# Notebook: an Antibody Fv on a DUF3081 Domain-Containing Protein

## The surface under the binder

The binder covers a mixed face of its target, made of one side of a helix, the neighbouring strands and the loops between them. Aromatic rings and greasy side chains lie there among acidic and basic groups. The target is a DUF3081 domain-containing protein from Gammaproteobacteria, and the binder is an antibody Fv with a heavy chain (HC) and a light chain (LC). Every structure and every outcome below was computed by a structure prediction model; nothing was measured in an assay.

Target sequence: MALHKYLSIFNRVIEHGERRNDKYHSHGLTAWHDFEGYTCFIGYRELTMTIYFHNKYTYDTPDRQTLTEFETLIDQLTNDKAFHG

Starting design: VH: QVQLVQSGAEVKKPGSSVKVSCKASGGSVSSPSSSWVRQAPGQGLEWMGGIPHMTGIKNYAQKFQGRVTITADESTSTAYMELSSLRSEDTAVYYCARVLHDPDDDDYRNPTRKWIWGQGTTVTVSS VL: QSALTQPASVSASPGQSITISCTGTSSDIGRYDYVSWYQQHPGKAPKLLIFDVSKRPSGVSHRFSGSKSGNTASLTISGLQAEDEADYYCSSGDSNQNLVFGTGTKVTVL

Here is the predicted structure of the unmutated complex.
């Protein structure tokens, strides 16, 4: 359930974000994936969230403040009607 | 085990459209997405569109942009490819491909995937 | 969107090893680790042998191996058997998020 909000935001960034060098940018987030879409990535500043098959995921952040900001942004965008169109 | 069964051969006139179906039976496929490839007589494989994606984003080869549409009906496990404005050079065997995962594979970082192919659908375009 | 270049044919005797090349550009094979190889017997649908350059799906013989260097990918078939006589195609993703297929190689077992 919680992972579905990240994937929903990921899909919006892929669909409507600005594409540069195989990565998509929107609202301070960067989204990219492997060629088939089995591994998806959401970047926020130095943080990368990696979403794997079978609903597994990891974060690579060394900093709790950055993670808190990321989670706050995710929650804000989840409820943003304009972002979801 | 899982098979992709495509609709039967079709003979079409130039300017018409064809819609080929690709049904999964004998089990489930892992995604509603499909890839479509054709092969003209004596020729190699030509990608038309579709890469299985978790996101559902559809890509079409530029040669077919505007003439090809790939869709899916999840309730029937069926994918479709429709090609419009047919011409004689569209005569070919049309293949669908869909992806299968091993249900016992727990390597989520690098899941094993198997692209399986339908038997092909011969479309002949003649006046 | 040029096809990837493969030799038209390769032949060898049973038990020998062969290598099929697949040459693209820095915008496809040279850019992505997304090379696949397919086997196609006459009148049959293609069968996936290798994905992601070198990975074999379950059920594919370890006699098939894949690699790449620069803009060229290679399929090696070791211990060649009569049933390996078929057409072989490579494919890669490109910078426009398309798939592109190779020109195909007929393998003949002598």
């Amino acid at each position: 359930m919680a992972l579905h909000k990240y994937l929903s935001i990921f899909n919006r960034v892929i669909e409507h974000g600005e594409r540069r060098n195989d990565k998509y940018h929107s609202h301070g987030l960067t989204a990219w994936h492997d060629f088939e879409g089995y591994t998806c990535f959401i970047g926020y500043r130095e943080l990368t969230m990696t979403i794997y098959f079978h609903n597994k995921y990891t974060y690579d952040t060394p900093d709790r403040q950055t993670l808190t900001e990321f989670e706050t942004l995710i929650d804000q965008l989840t409820n943003d009607k304009a972002f979801h169109g | 085990q899982v098979q992709l069964v495509q609709s039967g051969a079709e003979v079409k006139k130039p300017g018409s459209s064809v819609k080929v179906s690709c049904k999964a039976s004998g089990g489930s496929v892992s995604s509603p997405s499909s890839s479509w490839v054709r092969q003209a007589p004596g020729q190699g494989l030509e990608w038309m569109g579709g890469i299985p994606h978790m996101t559902g984003i559809k890509n079409y080869a530029q040669k077919f942009q505007g003439r090809v549409t790939i869709t899916a009906d999840e309730s029937t496990s069926t994918a479709y490819m429709e090609l419009s404005s047919l011409r004689s050079e569209d005569t070919a065997v049309y293949y669908c491909a869909r992806v299968l995962h091993d249900p016992d594979d727990d390597d989520y970082r690098n899941p094993t995937r198997k692209w399986i192919w339908g038997q092909g659908t011969t479309v002949t375009v003649s006046s | 969107q040029s096809a990837l270049t493969q030799p038209a044919s390769v032949s060898a005797s049973p038990g020998q090893s062969i290598t099929i090349s697949c040459t693209g550009t820095s915008s496809d094979i040279g850019r992505y680790d997304y090379v696949s190889w397919y086997q196609q017997h006459p009148g049959k649908a293609p069968k996936l042998l290798i994905f992601d350059v070198s990975k074999r799906p379950s059920g594919v013989s370890h006699r098939f191996s894949g690699s790449k260097s620069g803009n060229t990918a290679s399929l090696t078939i070791s211990g060649l058997q009569a049933e390996d006589e078929a057409d072989y195609y490579c494919s890669s993703g490109d910078s426009n998020q398309n798939l592109v297929f190779g020109t195909g190689t007929k393998v003949t077992v002598l």

Residues are numbered sequentially along each chain, not by an antibody scheme.

The target's helix offered L7, F10, N11 and I14. Its central loop offered D34, F35, E36, G37 and Y38, with Y52, F53, H54 and K56 to one side and R19 and D22 to the other. In the starting model, HC M54 lay against target G37 and Y38, HC T55 and I57 met the helix, and HC R113 formed a salt bridge with target E36. On the light chain, R31 formed a salt bridge with target D22.

## CDR-H3 and CDR-L1

The opening mutant combined HC R109I with LC Y32R + Y34R. It was inferior to the starting design by the score. HC R109 had hydrogen-bonded to target Y52 and rested on its ring. LC Y32 had hydrogen-bonded to D22 and touched F35, while LC Y34 had covered F35 and E36. The model could not place the mutant with confidence, so its new contacts cannot be read. One likely factor is the loss of two aromatic rings beside target F35, but the three substitutions were not separated. The starting design stayed in place.

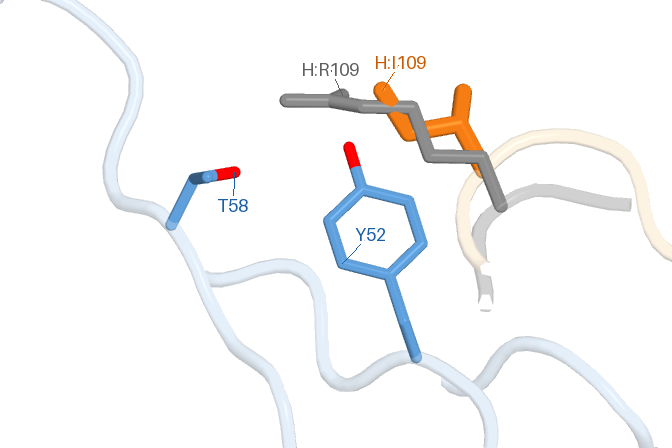
HC R109I, with the old side chain in gray, the new one in orange and target residues Y52 and T58 in blue. In every panel, a dashed line is a polar contact in that particular model; the discussion ignores those that don't recur across predictions.

The next mutant paired HC Y108R with LC Y34K. The modelled interaction got weaker, and the best design so far was kept. HC Y108, in CDR-H3, had lain against target Y52, H54 and K56; LC Y34 had again been the residue on F35 and E36. No reliable pose came back for the pair. Both substitutions exchanged an aromatic ring for a flexible, positively charged chain, which probably suited neighbours such as Y52 and F35 less well.

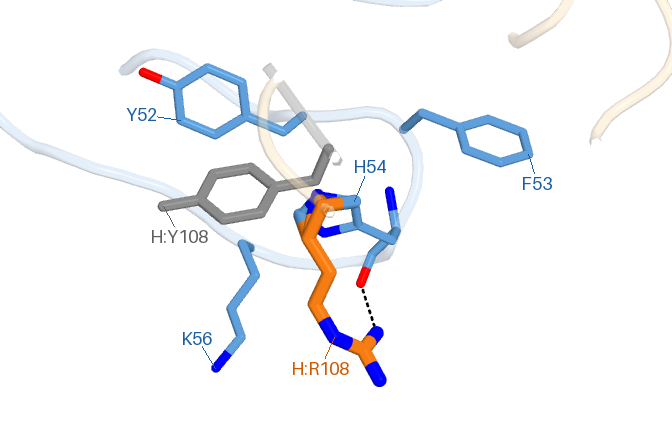
HC Y108R beside target residues Y52, F53, H54 and K56.

## The light-chain loops

LC Q97N was made alone, in CDR-L3. This mutant was inferior by the score and was not carried forward. Q97 had rested on target R19 and hydrogen-bonded to Y24. Asparagine carries the same amide on a shorter side chain, so it may have fallen short of these partners. The model was unsure of the mutant's pose, which leaves that as an inference.

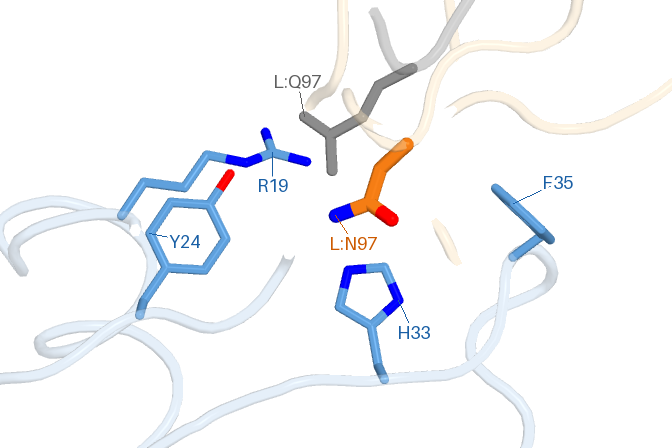
LC Q97N near target residues R19, Y24, H33 and F35.

LC Y32R + N98F changed CDR-L1 and CDR-L3 together. The modelled interaction weakened, and the best design so far did not change. Y32 had contributed a hydrogen bond to target D22 and contact with both D22 and F35, whereas N98 had only grazed F35. Arginine's charge could in principle suit D22, but it brings no aromatic ring to F35, a plausible cost. The model gave no trustworthy placement, and the share of N98F is unknown.

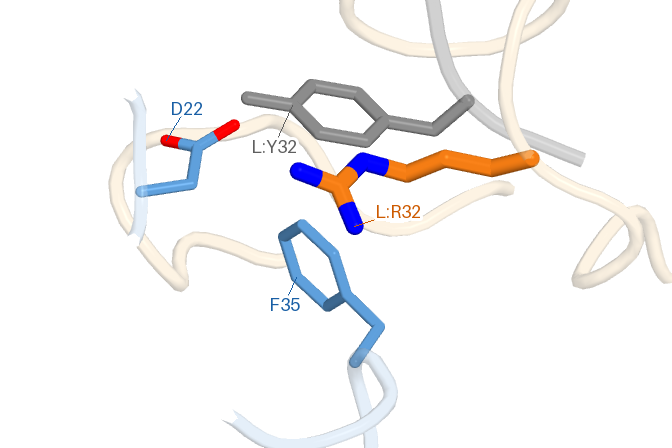
LC Y32R laid onto the earlier design's pose, with target residues D22 and F35.

## CDR-H2 and CDR-H3 across the central loop

The mutant HC H53D + D105T + Y108E came next. It was inferior to the best design so far by the score and was set aside. H53, in CDR-H2, had hydrogen-bonded to the backbone of target F35 and touched E36. D105 had bonded to H54 through its own backbone, a contact that a new side chain need not remove. Y108 had covered Y52, H54 and K56. With the pose uncertain, the clearest suspect is charge: aspartate at 53 would put a negative group near the negative E36.

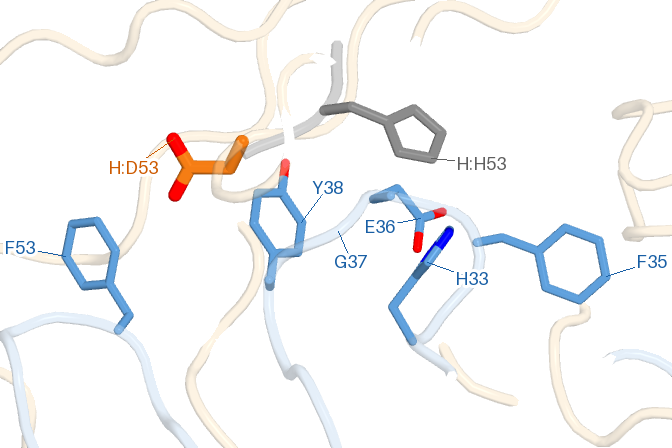
HC H53D with target residues H33, F35, E36, G37, Y38 and F53.

HC M54T + Y108L was tried on the same background. The predicted interaction grew weaker, so neither substitution was kept. M54 had spread over target G37 and Y38, and Y108 had lain on Y52, H54 and K56. Threonine is smaller than methionine and leucine lacks tyrosine's ring, so both probably covered their neighbours less fully. The mutant had no dependable pose to confirm this.

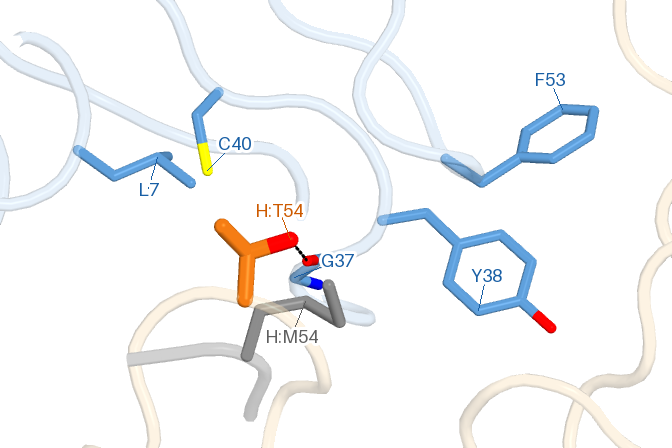
HC M54T near target residues L7, G37, Y38, C40 and F53.

HC R113Y was joined with LC Y32F + Y34I. This mutant, too, scored as inferior, and the best design so far remained the starting one. HC R113 had formed a salt bridge with target E36 and rested on Y38. LC Y32 had bonded to D22, and LC Y34 had covered F35 and E36. Tyrosine cannot replace arginine's positive charge opposite E36, which may have mattered most. The light-chain changes could also have contributed, and the model settled on no firm pose.

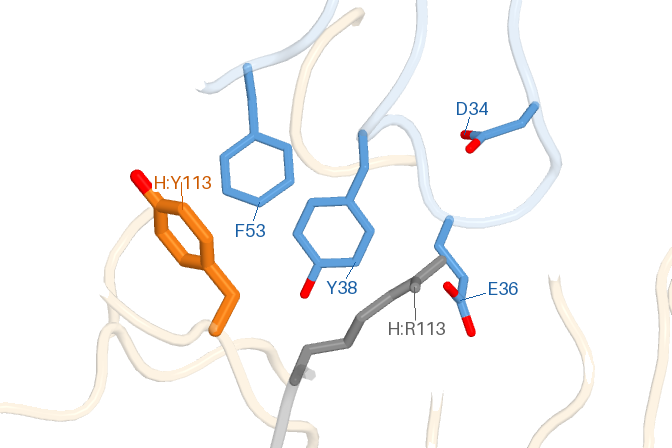
HC R113Y with target residues D34, E36, Y38 and F53.

## CDR-H2 position 52 and the tip of CDR-L3

HC P52Q + LC D94I formed the next mutant. By the score it was far superior, and both substitutions were carried forward. P52 had made only slight contact with target E36. Q52 hydrogen-bonded to H33 and to the backbone of D34, and it rested on G37. LC position 94 merely brushed F35 before and after. Elsewhere, HC S30 gained contact with F53 and a hydrogen bond to H54, and HC P32 reached G37. In exchange, HC R109 lost its bond to Y52, HC P111 left F53, and the LC S95 backbone bond to R19 disappeared. Glutamine's polar side chain can hydrogen-bond where proline's cannot, which probably helped, though D94I was not tested apart.

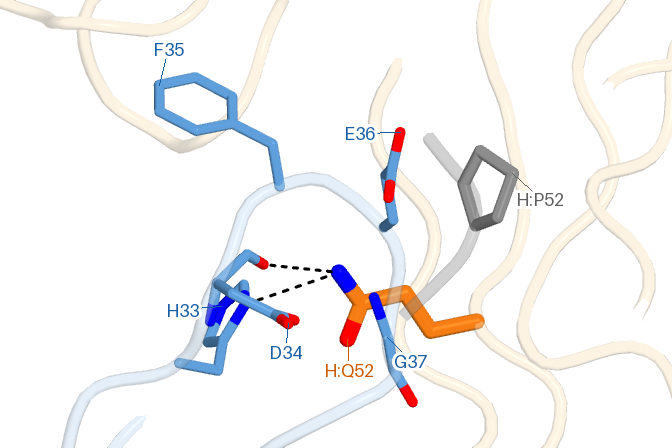
HC P52Q, the old binder laid onto the new pose, with target residues H33, D34, F35, E36 and G37.

## The base of CDR-H3

HC V99L + P103D was combined with LC N98T. The modelled interaction got stronger, and all three substitutions joined the best design so far. V99 had touched target Y38; L99 touched both Y38 and E36. P103 had no lasting target contact, and D103 only skimmed H54. LC position 98 stayed at the margin of F35 either way. One backbone hydrogen bond, from HC L100 to Y38, was lost. Leucine's larger nonpolar side chain offers a likely reason, although the three changes were never separated.

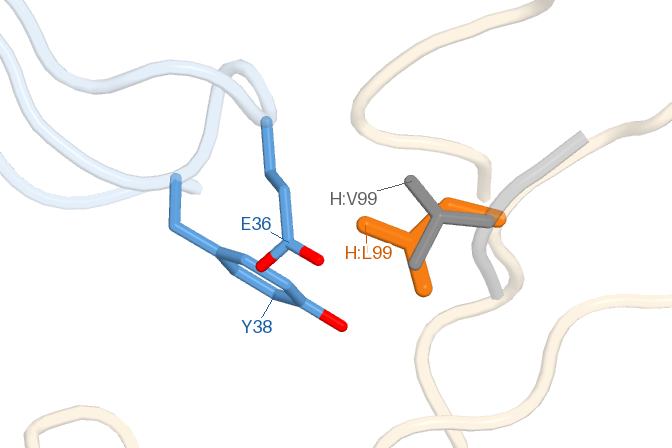
HC V99L against target residues E36 and Y38.

HC L99S + LC G93N then altered that design. The mutant was far inferior by the score, and the best design so far was retained. S99 kept Y38 but lost E36. LC N93 settled on F35, yet LC Y32 and Y34 both lost their contact with that ring. New polar contacts did appear: HC R113 formed a salt bridge with D34, HC W115 bonded to E36, and the HC L100 backbone bond to Y38 returned. They did not rescue the score. Serine's small, polar side chain probably served Y38 less well than leucine, but G93N may share the blame.

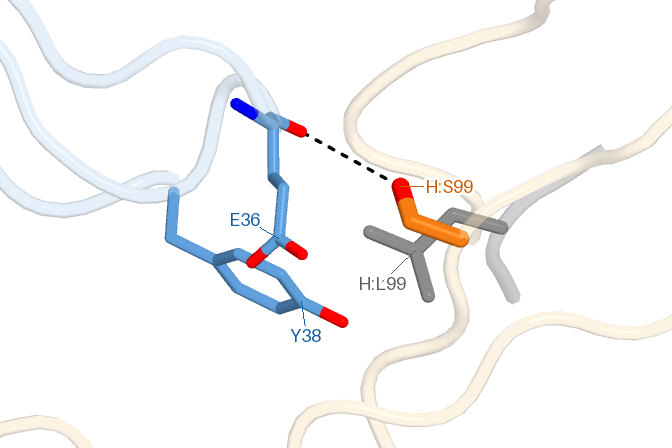
HC L99S with target residues E36 and Y38.

## CDR-H2 position 53

HC H53Y was a single substitution. It was superior to the best design so far by the score and was carried forward. In the current pose neither H53 nor Y53 had a lasting contact with the target, unlike H53 in the starting model. Nearby, HC Q52 now rested on target E36 and HC W115 hydrogen-bonded to it, while HC M54 left F53. The predicted gain belongs to H53Y, but no direct contact explains it.

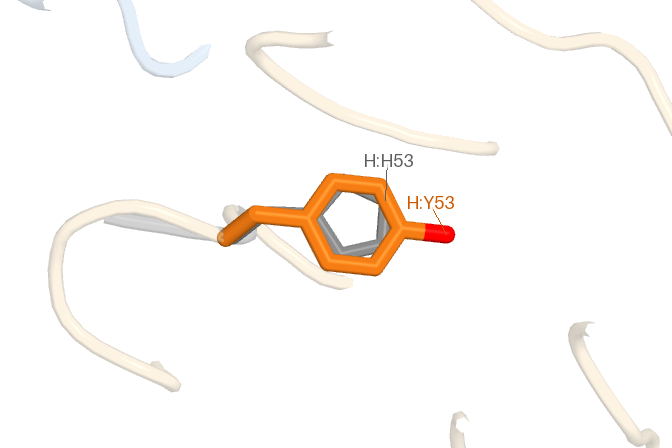
HC H53Y, with no target residue close enough to be drawn.

## CDR-H1 against the central loop

HC P32Q + S33K changed two neighbours in CDR-H1. The modelled interaction became far weaker, and neither change was kept. P32 had touched target G37, Y38 and F53. Q32 held G37 and Y38, even adding a hydrogen bond to the G37 backbone, but lost F53. S33 had bonded to the backbone of E36; K33 bonded to that of F35 instead. HC S30 lost its contact with F53 and its bond to H54, and HC M54 left L7, while HC P111 gained F53. The larger side chains may have disturbed a close fit, but the pair does not show which did more harm.

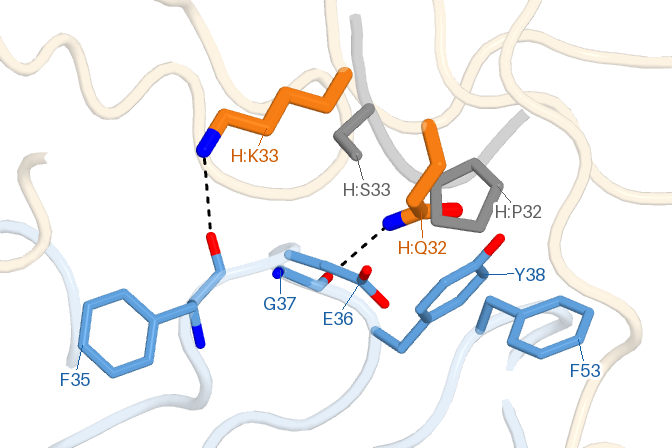
HC P32Q + S33K with target residues F35, E36, G37, Y38 and F53.

## Three loops at the edges

HC I57V + R109D was joined with LC Q97N. The score was essentially unchanged, so the best design so far stayed as it was. V57 kept target H33 but lost F10 and I14. D109 only skimmed Y52, where R109 had bonded and rested on the ring. In this pose LC Q97 bonded to the backbone of H33, and N97 bonded to the backbones of both H33 and D34, still touching H33 and F35. HC M54 gained I51 and F53, while E36 lost contacts with HC Q52 and W115, and HC R113 left Y38. Gains and losses may have cancelled, and no single effect can be extracted.

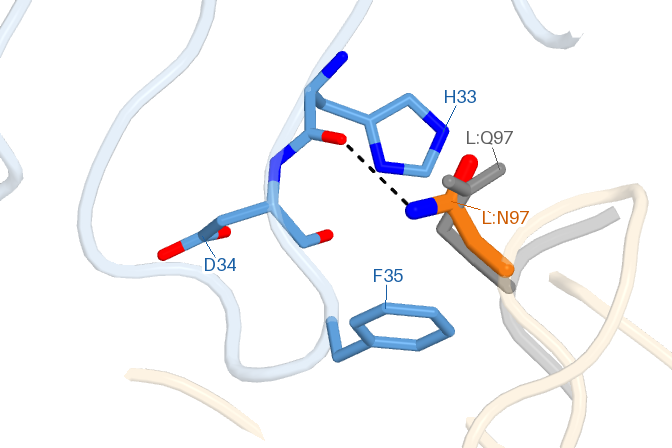
LC Q97N with target residues H33, D34 and F35.

## CDR-H1 and CDR-H2 together

HC S33T was made alone. The mutant was far inferior by the score and was not adopted. S33 had hydrogen-bonded to the backbone of target E36; T33 only grazed that residue. HC P32 also lost G37, HC Q52 lost its bond to the D34 backbone, and HC M54 exchanged T39 for F53. Threonine keeps serine's hydroxyl but is bulkier, so size is the likely problem.

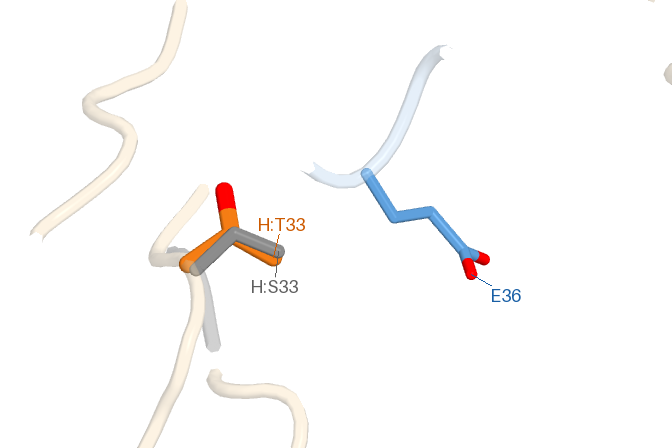
HC S33T beside target residue E36.

HC P32Q + R109M followed. The modelled interaction was far weaker, and the best design so far was unchanged. P32 had covered G37, Y38 and F53, and R109 had bonded to Y52. The model offered no convincing pose. Replacing compact, nonpolar proline with a longer polar side chain may have hurt, but R109M was changed at the same time.

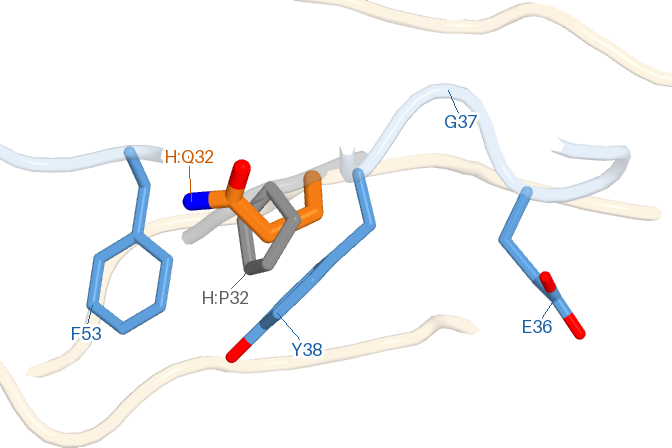
HC P32Q with target residues E36, G37, Y38 and F53.

HC S30R + Q52D + T55S altered CDR-H1 and CDR-H2. By the score this mutant was far inferior, and it was not carried forward. S30 had touched F53 and bonded to H54. Q52 had bonded to H33 and to the backbones of D34 and F35. T55 had rested on F10 and C40, with its own backbone bonded to N11. Aspartate at 52 would put negative charge near D34 and E36, a probable source of repulsion. The pose was unreliable, and the other two changes remain possible contributors.

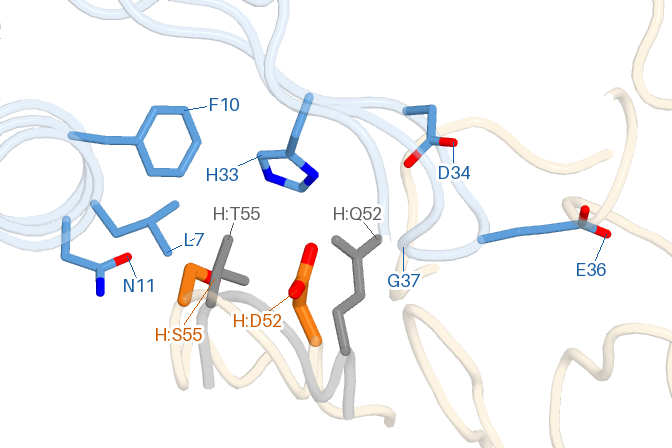
HC Q52D + T55S laid onto the earlier design's pose, with target residues L7, F10, N11, H33, D34, E36 and G37.

## The overall best and what this target wants

The overall best was the H53Y mutant, which carried HC P52Q + H53Y + V99L + P103D and LC D94I + N98T. It scored far above the starting design, with a confident predicted interface.

Final design: VH: QVQLVQSGAEVKKPGSSVKVSCKASGGSVSSPSSSWVRQAPGQGLEWMGGIQYMTGIKNYAQKFQGRVTITADESTSTAYMELSSLRSEDTAVYYCARLLHDDDDDDYRNPTRKWIWGQGTTVTVSS VL: QSALTQPASVSASPGQSITISCTGTSSDIGRYDYVSWYQQHPGKAPKLLIFDVSKRPSGVSHRFSGSKSGNTASLTISGLQAEDEADYYCSSGISNQTLVFGTGTKVTVL

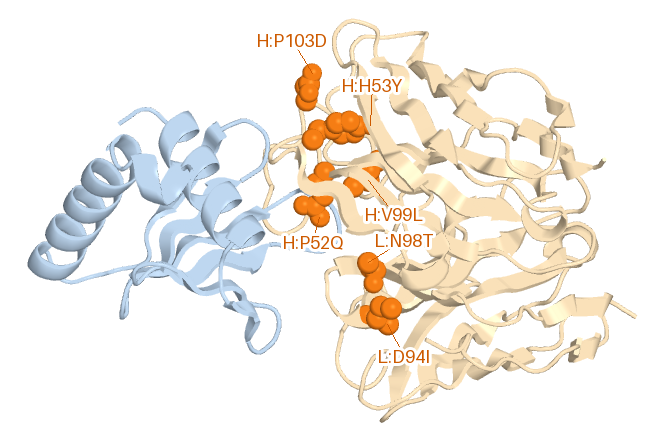
The whole final complex, target pale blue and binder pale orange, with the side chains that differ from the start as orange spheres.

The predictions favor a binder built around the target's central loop, D34 to Y38. At HC 52 they favor a neutral, hydrogen-bonding side chain such as glutamine, and they advise against acidic groups beside D34 and E36. At HC 33 they favor small serine: even threonine alone was costly. Proline at HC 32 looks worth keeping, though glutamine was tested there only alongside other changes.

Toward Y38, a nonpolar leucine at HC 99 is favored over serine, and a positive charge at HC 113 suits E36. Aromatic side chains are favored at HC 108, near Y52, and at LC 32 and 34, near F35. Methionine at HC 54 gives broad nonpolar cover. These lessons rest on combined substitutions, so each keeps some doubt.

HC 53 favors tyrosine over histidine for reasons the contacts do not show. HC 109 and LC 97 are less clear: changes there accompanied both losses and an unchanged score, and Q97N alone was harmful only in the starting background.